Researcher: The target is an HPr family phosphocarrier protein: MLETTAVITLDTIQRVKNFVEVVTKYDEEITIKSHRYEVNAKSIMAIFSLNLLEPINVCLYCDDSSVVKRFVDDMKGFEKI

The starting antibody Fv is: VH: EVQLQQSGTVLARPGASVKMSCKASGYTLIDQNIHWVKQRPGQGLEWIGTISPELDQTSYNQKFKGKAKLTAVTSASTAYMEVSSLTNEDSAVYYCTRRGDNDRIGFAYWGQGTSVTVSS VL: DVLMTQTPLSLPVSLGDQASISCRSSQSLVRPSGNTPLEWYLQKPGQSPKLLIYKVSNRASGVPDRFSGSGSGTDFTLKISRVEAEDLGVYYCFQSRYAPTFGGGTKLEIK

The predicted pose of the binder on its target:
Amino acid sequence: MLETTAVITLDTIQRVKNFVEVVTKYDEEITIKSHRYEVNAKSIMAIFSLNLLEPINVCLYCDDSSVVKRFVDDMKGFEKI
Amino acid sequence: EVQLQQSGTVLARPGASVKMSCKASGYTLIDQNIHWVKQRPGQGLEWIGTISPELDQTSYNQKFKGKAKLTAVTSASTAYMEVSSLTNEDSAVYYCTRRGDNDRIGFAYWGQGTSVTVSS
Amino acid sequence: DVLMTQTPLSLPVSLGDQASISCRSSQSLVRPSGNTPLEWYLQKPGQSPKLLIYKVSNRASGVPDRFSGSGSGTDFTLKISRVEAEDLGVYYCFQSRYAPTFGGGTKLEIK
């Protein structure tokens, strides 16, 4: 299964909530990698355990190109401008 | 019906390169990643890497970086693998494979394999 | 890399016997979601591999119910309740939690 990574910033509570709402619509595996830990991106409690003042790596594990394209587009809304 | 048709047997000399093909039919090549698997004679299976034809992105098993190169030509519905600097250790059957329509199902579709023999 | 160790390397059986094949990973295969991307493949002589089991215990389409998978974490088992001639070949476990790796294979053969 191919890993697709997006670099995003979730530096407000509202951005975290919006992010979780987006990723929970996926059936596929989405994680956030933080140093040696990998947490479930669909768990709002796990996200709040991270250092959210810095950019984070969000990983989708999927071989379906249409899902990957949607993921890339959805993550653009969470990139730092 | 989804099919992956691979190119024929290759006899090659050490130091040469071989480029083999995997032609997809019964679906659109860009819809699913293509994975490649190596099997030496009488040996087990070894994952080489994968290519996303739509995104033109690859991921390799570290062992095969610089040895294998994955490409795809969408207009020809064909994925390719090139194996370079051939040695006896590269003599193997090489498979292309694709996951089922649900990624959770695993490698549901396999090519018939391309046999490569490297001899002096 | 995750090492996938299969035992036994060779499993001689009589037709109609139950067969049990073990696969052990060097680290847990459980994703943060709770899913375990462990699969079993059968390769019959002269053929491409065929998917039997995905996500530890789910049979792929067309796979007879005499095949069952079980296990968790690092320890996984494939069972065949009544071995038939078409079941002979080499069985491989496979993980994609990390960089994908296959087990070394288990050859199911007639005594």
């Amino acid at each position: 299964m191919l890993e697709t990574t997006a670099v995003i910033t979730l530096d407000t509570i509202q951005r975290v909530k919006n992010f979780v709402e987006v990723v929970t619509k996926y059936d596929e595996e989405i994680t956030i990698k933080s140093h040696r830990y990998e947490v479930n991106a669909k768990s709002i409690m796990a996200i709040f355990s991270l250092n959210l003042l810095e950019p984070i790596n969000v990983c989708l594990y999927c071989d379906d190109s249409s899902v990957v394209k949607r993921f890339v587009d959805d993550m653009k809304g969470f990139e730092k401008i | 019906e989804v099919q992956l048709q691979q190119s024929g047997t290759v006899l090659a000399r050490p130091g040469a390169s071989v480029k083999m093909s995997c032609k997809a039919s019964g679906y659109t090549l860009i819809d699913q990643n293509i994975h490649w698997v190596k099997q030496r004679p009488g040996q087990g299976l070894e994952w080489i890497g994968t290519i996303s034809p739509e995104l033109d992105q690859t991921s390799y098993n570290q062992k095969f970086k610089g040895k294998a190169k994955l490409t795809a030509v969408t207009s020809a519905s064909t994925a390719y693998m090139e194996v370079s600097s051939l040695t006896n250790e590269d003599s193997a059957v090489y498979y292309c494979t694709r996951r089922g329509d649900n990624d959770r199902i695993g490698f549901a579709y396999w090519g018939q394999g391309t046999s490569v023999t490297v001899s002096s | 890399d995750v090492l996938m160790t299969q035992t036994p390397l060779s499993l001689p059986v009589s037709l109609g016997d139950q067969a049990s094949i073990s696969c052990r990973s060097s680290q847990s295969l459980v994703r943060p979601s709770g899913n375990t991307p462990l699969e079993w493949y059968l390769q019959k002589p002269g053929q491409s591999p065929k998917l039997l089991i995905y996500k530890v215990s789910n049979r792929a389409s067309g796979v007879p119910d005499r095949f069952s998978g079980s296990g968790s974490g690092t320890d996984f088992t494939l069972k065949i309740s009544r071995v038939e001639a078409e079941d002979l070949g080499v069985y491989y476990c496979f993980q994609s939690r990390y960089a994908p790796t296959f087990g070394g294979g288990t050859k199911l053969e007639i005594k």

Modeller: All structures and binding outcomes discussed here are computed predictions, not measurements.

Researcher: Numbering each chain sequentially, with H: for heavy, L: for light and no prefix for the target, what does H:I30L/L:N35G do?

Modeller: It scores far below the starting design. H:I30 in CDR-H1 hydrogen bonds to S65 through its backbone, and L:N35 in CDR-L1 hydrogen bonds to E29. The variant has no reliable placement on the target, so neither substitution can be singled out.

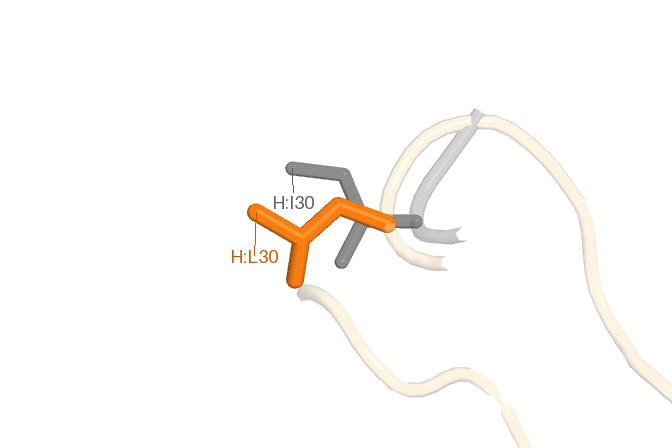
Close-up of H:I30L, with the old side chain gray and the new one orange; target residues, blue when shown, are too distant to appear. Dashes in these pictures mark polar contacts in a single prediction; the discussion ignores those that don't recur across predictions.

Researcher: What about H:D103N/L:S33D?

Modeller: Predicted affinity is far lower. H:D103 in CDR-H3 hydrogen bonds to the backbone of D63 and D64, while L:S33 bonds to E29. The new contacts are uncertain, but an aspartate facing E29 could repel it.

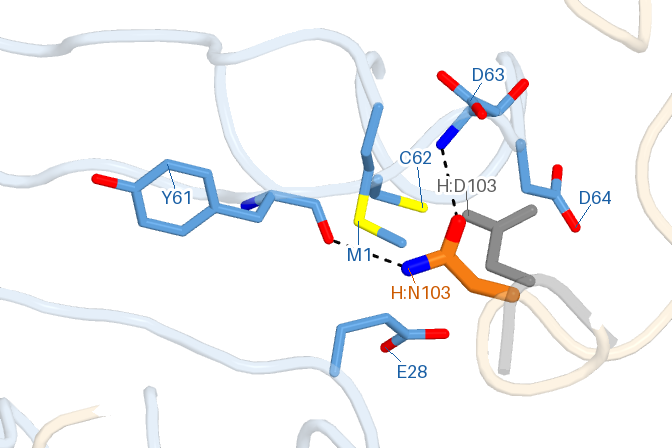
H:D103N beside target C62, D63 and D64.

Researcher: And H:D31N/H:D103E/L:R97L?

Modeller: It scores about level with the start, which remains the working design. The Fv sits differently, without the backbone bond from H:D31 to S65, the H:D103 contacts or the salt bridge from L:R97 in CDR-L3 to E38. H:N31 has no lasting partner, H:E103 grazes R15 and I81, and L:L97 brushes K80. These faint contacts don't explain the tie.

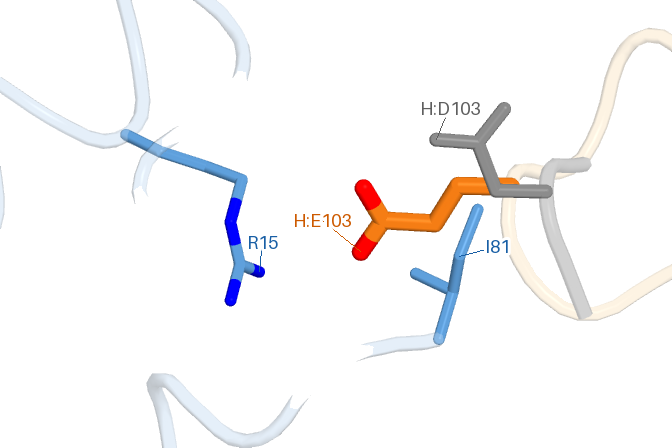
Overlay of H:D103E near target R15 and I81.

Researcher: How does H:E54D/L:R31I fare?

Modeller: It is predicted to diminish binding sharply. H:E54 in CDR-H2 forms a salt bridge with K69, and L:R31 lies against E29 and Y61. No dependable pose emerges, though the shorter aspartate may struggle to reach K69.

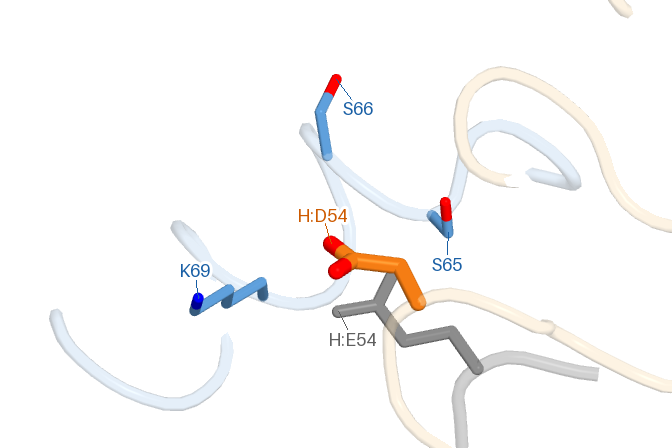
H:E54D with target S65, S66 and K69.

Researcher: And with lysine instead, in H:E54D/L:R31K?

Modeller: That also scores far below the working design. Keeping a positive charge at the position facing E29 doesn't restore a clear pose. Suspicion falls on the shared H:E54D, although it never appears alone.

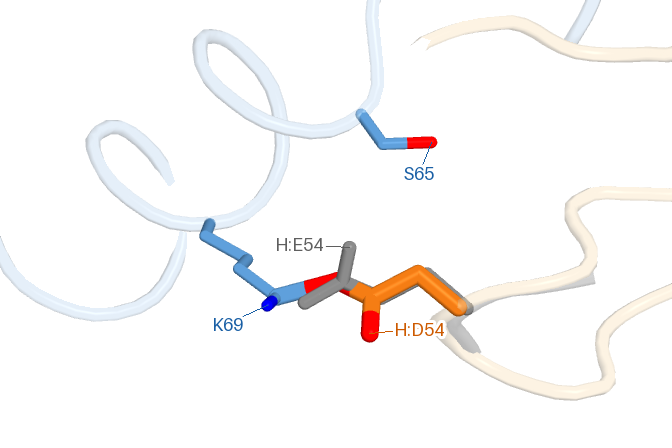
H:E54D with target S65 and K69.

Researcher: What happens with H:T50N/H:L55W/L:N35F?

Modeller: Predicted affinity is much lower. In CDR-H2, H:T50 rests on L2 and H:L55 on V68, both nonpolar partners. Asparagine may be too polar and tryptophan too bulky there, while phenylalanine cannot supply L:N35's hydrogen bond to E29. Without a trustworthy pose, these remain inferences.

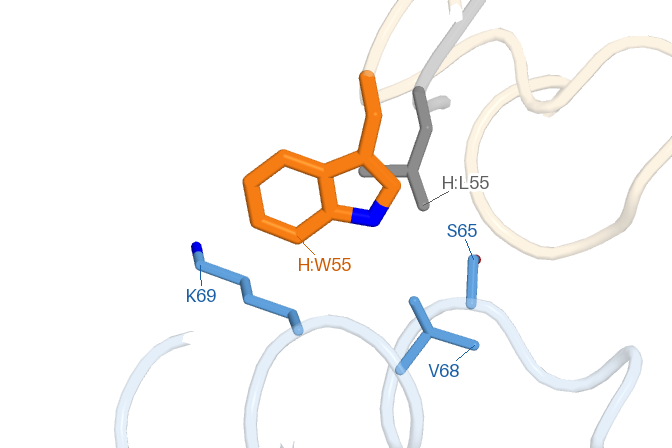
H:L55W near target S65, V68 and K69.

Researcher: What does H:Q32R/L:N35L do?

Modeller: It is predicted to boost binding and becomes the working design. H:Q32 only skims D63, D64 and S65, whereas arginine settles against D64 in a salt bridge, a plausible match for this acidic loop. L:L35 gives up the bond to E29, but L:R31 gains a salt bridge to that residue, and L:S33 adds packing and a backbone hydrogen bond there. Meanwhile H:R99 loses its salt bridge with D63, and H:D103 its bond to the D64 backbone. Either substitution could contribute to the gain.

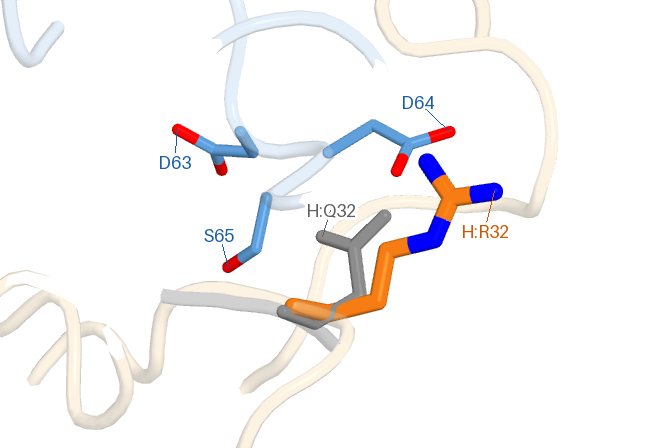
H:Q32R beside target D63, D64 and S65.

Researcher: From there, what about H:S52R/L:S33R?

Modeller: The pair scores far below the new working design. H:S52 in CDR-H2 lightly touches L2 and S65, and L:S33 fits closely against E29. Arginine's charge should suit E29, so crowding at either site is a possible cause, but the variant's placement is unresolved.

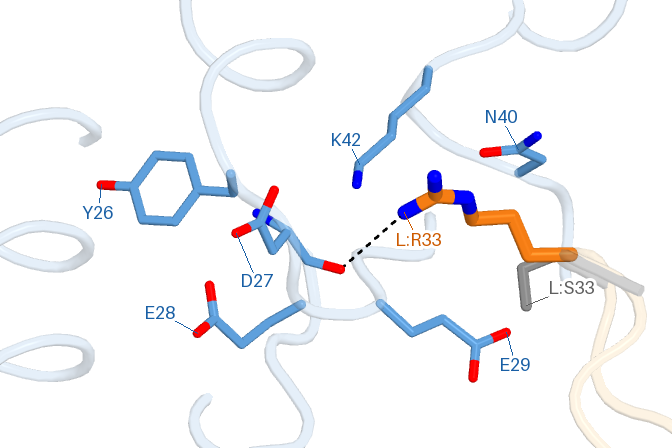
L:S33R among target D27, E28, E29, N40 and K42.

Researcher: And H:D103V/L:P32S/L:S96Y?

Modeller: Predicted affinity falls steeply. In the working design, H:D103 contacts C62 and D63, L:P32 nestles against T31, E38, V39 and N40 on the target's strands, and L:S96 in CDR-L3 just reaches M1. Losing proline's rigid ring may loosen CDR-L1, and tyrosine may crowd M1, but there is no credible pose to check.

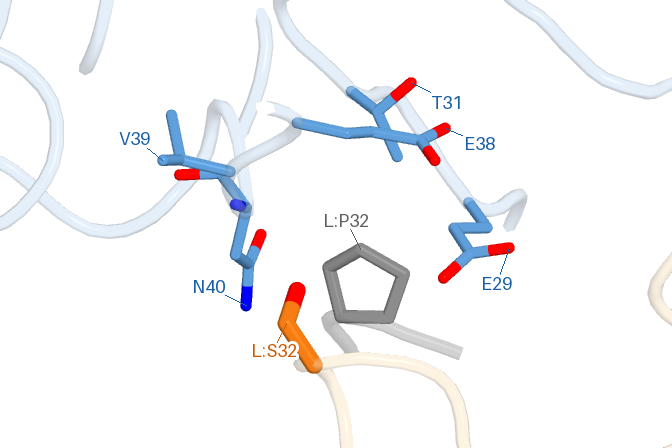
Overlay of L:P32S against target T31, E38, V39 and N40.

Researcher: How about H:S52R/L:P32I/L:S33R?

Modeller: It scores far lower than the working design. Isoleucine keeps a nonpolar side chain at the position facing the strands, yet the Fv finds no definite seat. Both arginines already fare badly together, so this says little about L:P32I itself.

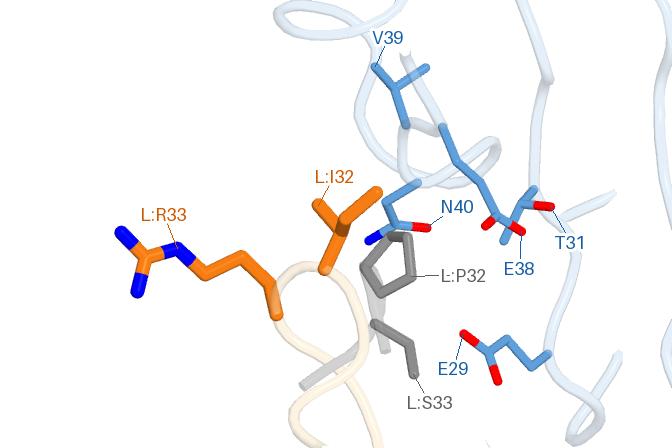
L:P32I/L:S33R with target E29, T31, E38, V39 and N40.

Researcher: What comes of H:R32L/H:N33Q?

Modeller: Predicted affinity is lower. H:R32 bridges to D64, and its CDR-H1 neighbor H:N33 holds D63 through backbone and side-chain hydrogen bonds. The variant adopts another pose, where leucine has no stable contact and glutamine bonds to D11. The lost charge and longer amide may both weaken the fit to the acidic loop.

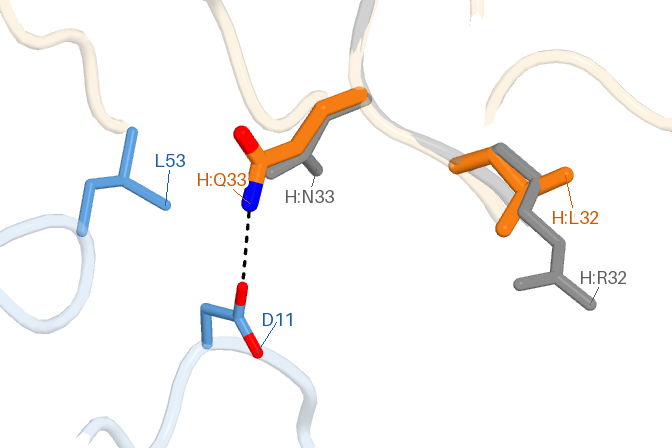
Overlay of H:R32L/H:N33Q with target D11 and L53.

Researcher: And H:R32H/L:P32Y?

Modeller: This is predicted to diminish binding greatly. Mostly neutral histidine is probably a poor replacement in the D64 salt bridge, and tyrosine may not fit where proline meets the strands. Neither new side chain can be placed with confidence.

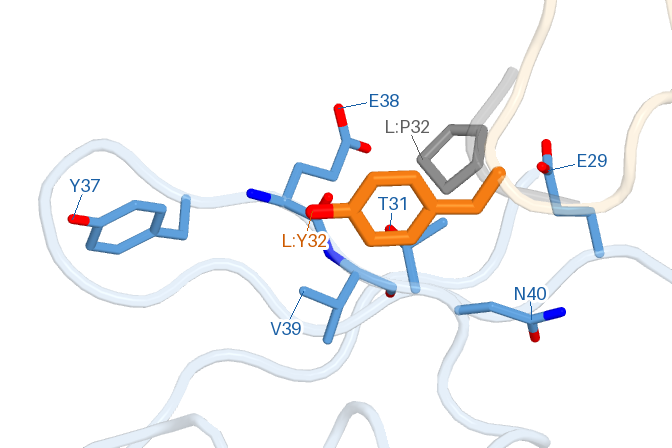
Overlay of L:P32Y near target T31, Y37, E38, V39 and N40.

Researcher: What about H:D31H/H:H35G/L:P32L?

Modeller: It scores far below the working design. H:D31 bonds to S65 through its backbone, which histidine could in principle preserve. Glycine, however, removes the H:H35 side chain that touches M1 and bonds to D63, and leucine reshapes the contact with the strands. The pose is too uncertain to separate these effects.

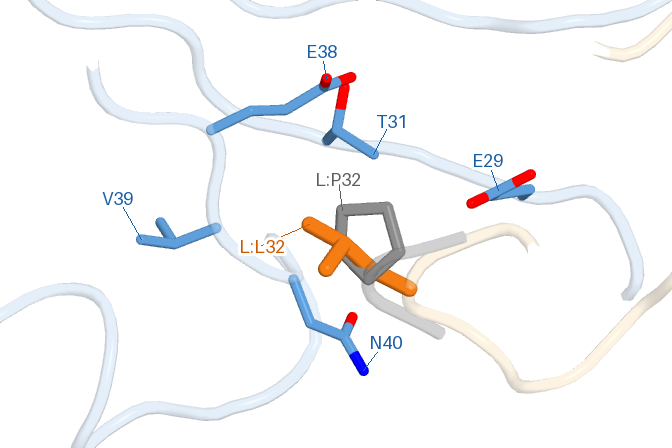
L:P32L beside target T31, E38, V39 and N40.

Researcher: How does H:N33Q/L:P100M do?

Modeller: Its predicted affinity is far lower. Glutamine's extra carbon may misalign the bonds H:N33 makes to D63. L:P100 only grazes M1, but could help shape CDR-L3. No convincing pose supports either explanation over the other.

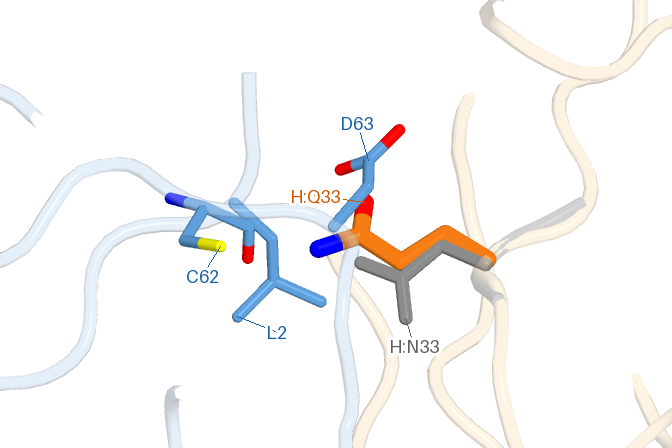
Overlay of H:N33Q with target L2, C62 and D63.

Researcher: And H:D103P/L:R31F/L:L35N?

Modeller: It scores above the working design and replaces it. H:D103 bonds to the D63 backbone but also puts like charges close together. Proline gives up that bond, merely brushing M1 and E28, and may relieve the repulsion. L:F31 loses arginine's salt bridge to E29, but still lies against E29 and Y61 and adds T31, suggesting that a flat ring suits this surface. The restored L:N35 hardly reaches E29, and L:S33 loses its packing and backbone bond there. No single substitution can take the credit.

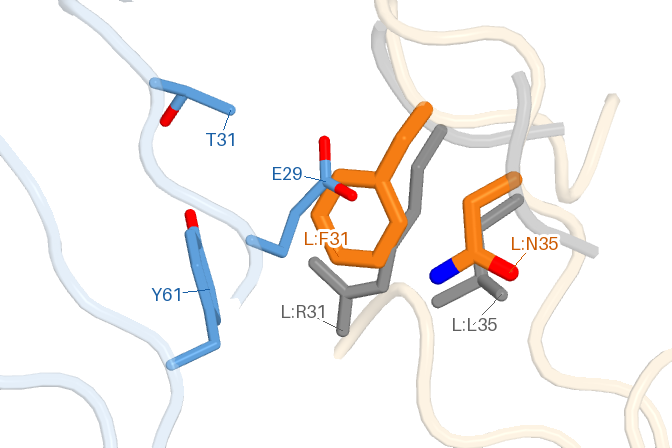
L:R31F/L:L35N with target E29, T31 and Y61.

Researcher: What does H:D31L/L:S33D/L:R97E do?

Modeller: It is predicted to diminish binding severely and is not kept. H:D31 pairs with the S65 backbone, L:S33 bonds to E29, and L:R97 forms a salt bridge with E38. The variant cannot be placed reliably, but new acids facing E29 and E38 would probably be repelled.

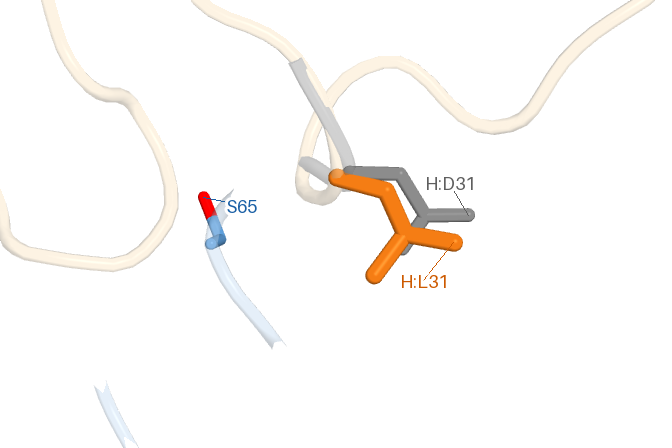
Overlay of H:D31L beside target S65.

Researcher: Which design is best overall?

Modeller: The one carrying H:Q32R/H:D103P/L:R31F, which scores far above the start, with moderate confidence in its predicted interface: VH: EVQLQQSGTVLARPGASVKMSCKASGYTLIDRNIHWVKQRPGQGLEWIGTISPELDQTSYNQKFKGKAKLTAVTSASTAYMEVSSLTNEDSAVYYCTRRGDNPRIGFAYWGQGTSVTVSS VL: DVLMTQTPLSLPVSLGDQASISCRSSQSLVFPSGNTPLEWYLQKPGQSPKLLIYKVSNRASGVPDRFSGSGSGTDFTLKISRVEAEDLGVYYCFQSRYAPTFGGGTKLEIK

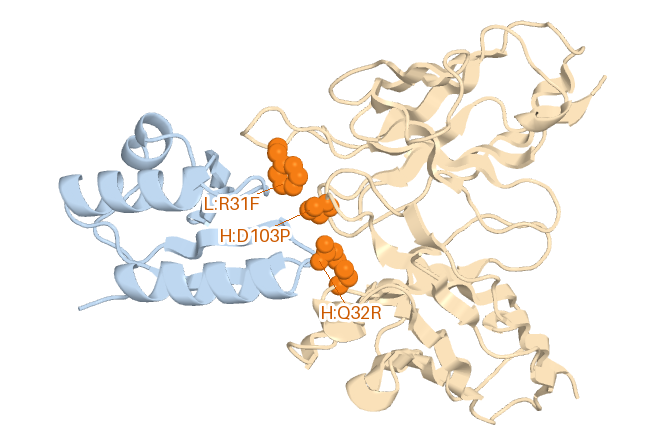
The final complex, with the target pale blue, the binder pale orange and side chains that differ from the start as orange spheres.

Researcher: What does this target want from a binder?

Modeller: The predictions favor positive and hydrogen-bonding side chains around its acidic loop: H:R32 for D64, and H:N33, H:H35 and H:R99 for D63. Along the adjoining helix, they keep the backbone bonds from H:I30 and H:D31 to S65, a long acid at H:E54 for K69, and aliphatic H:L55 on V68. H:T50 rests on L2, and H:R104 bonds to the D27 backbone.

In the light chain, they favor aromatic L:F31 against T31 and Y61, compact L:P32 on the strands, small polar L:S33 at E29, and positive L:R97 opposite E38. They suggest avoiding acids facing E29, E38 or D63, shortening H:E54, lengthening H:N33, enlarging H:S52 or L:S33, and replacing L:P32. Every variant combines substitutions, so each of these preferences is an inference.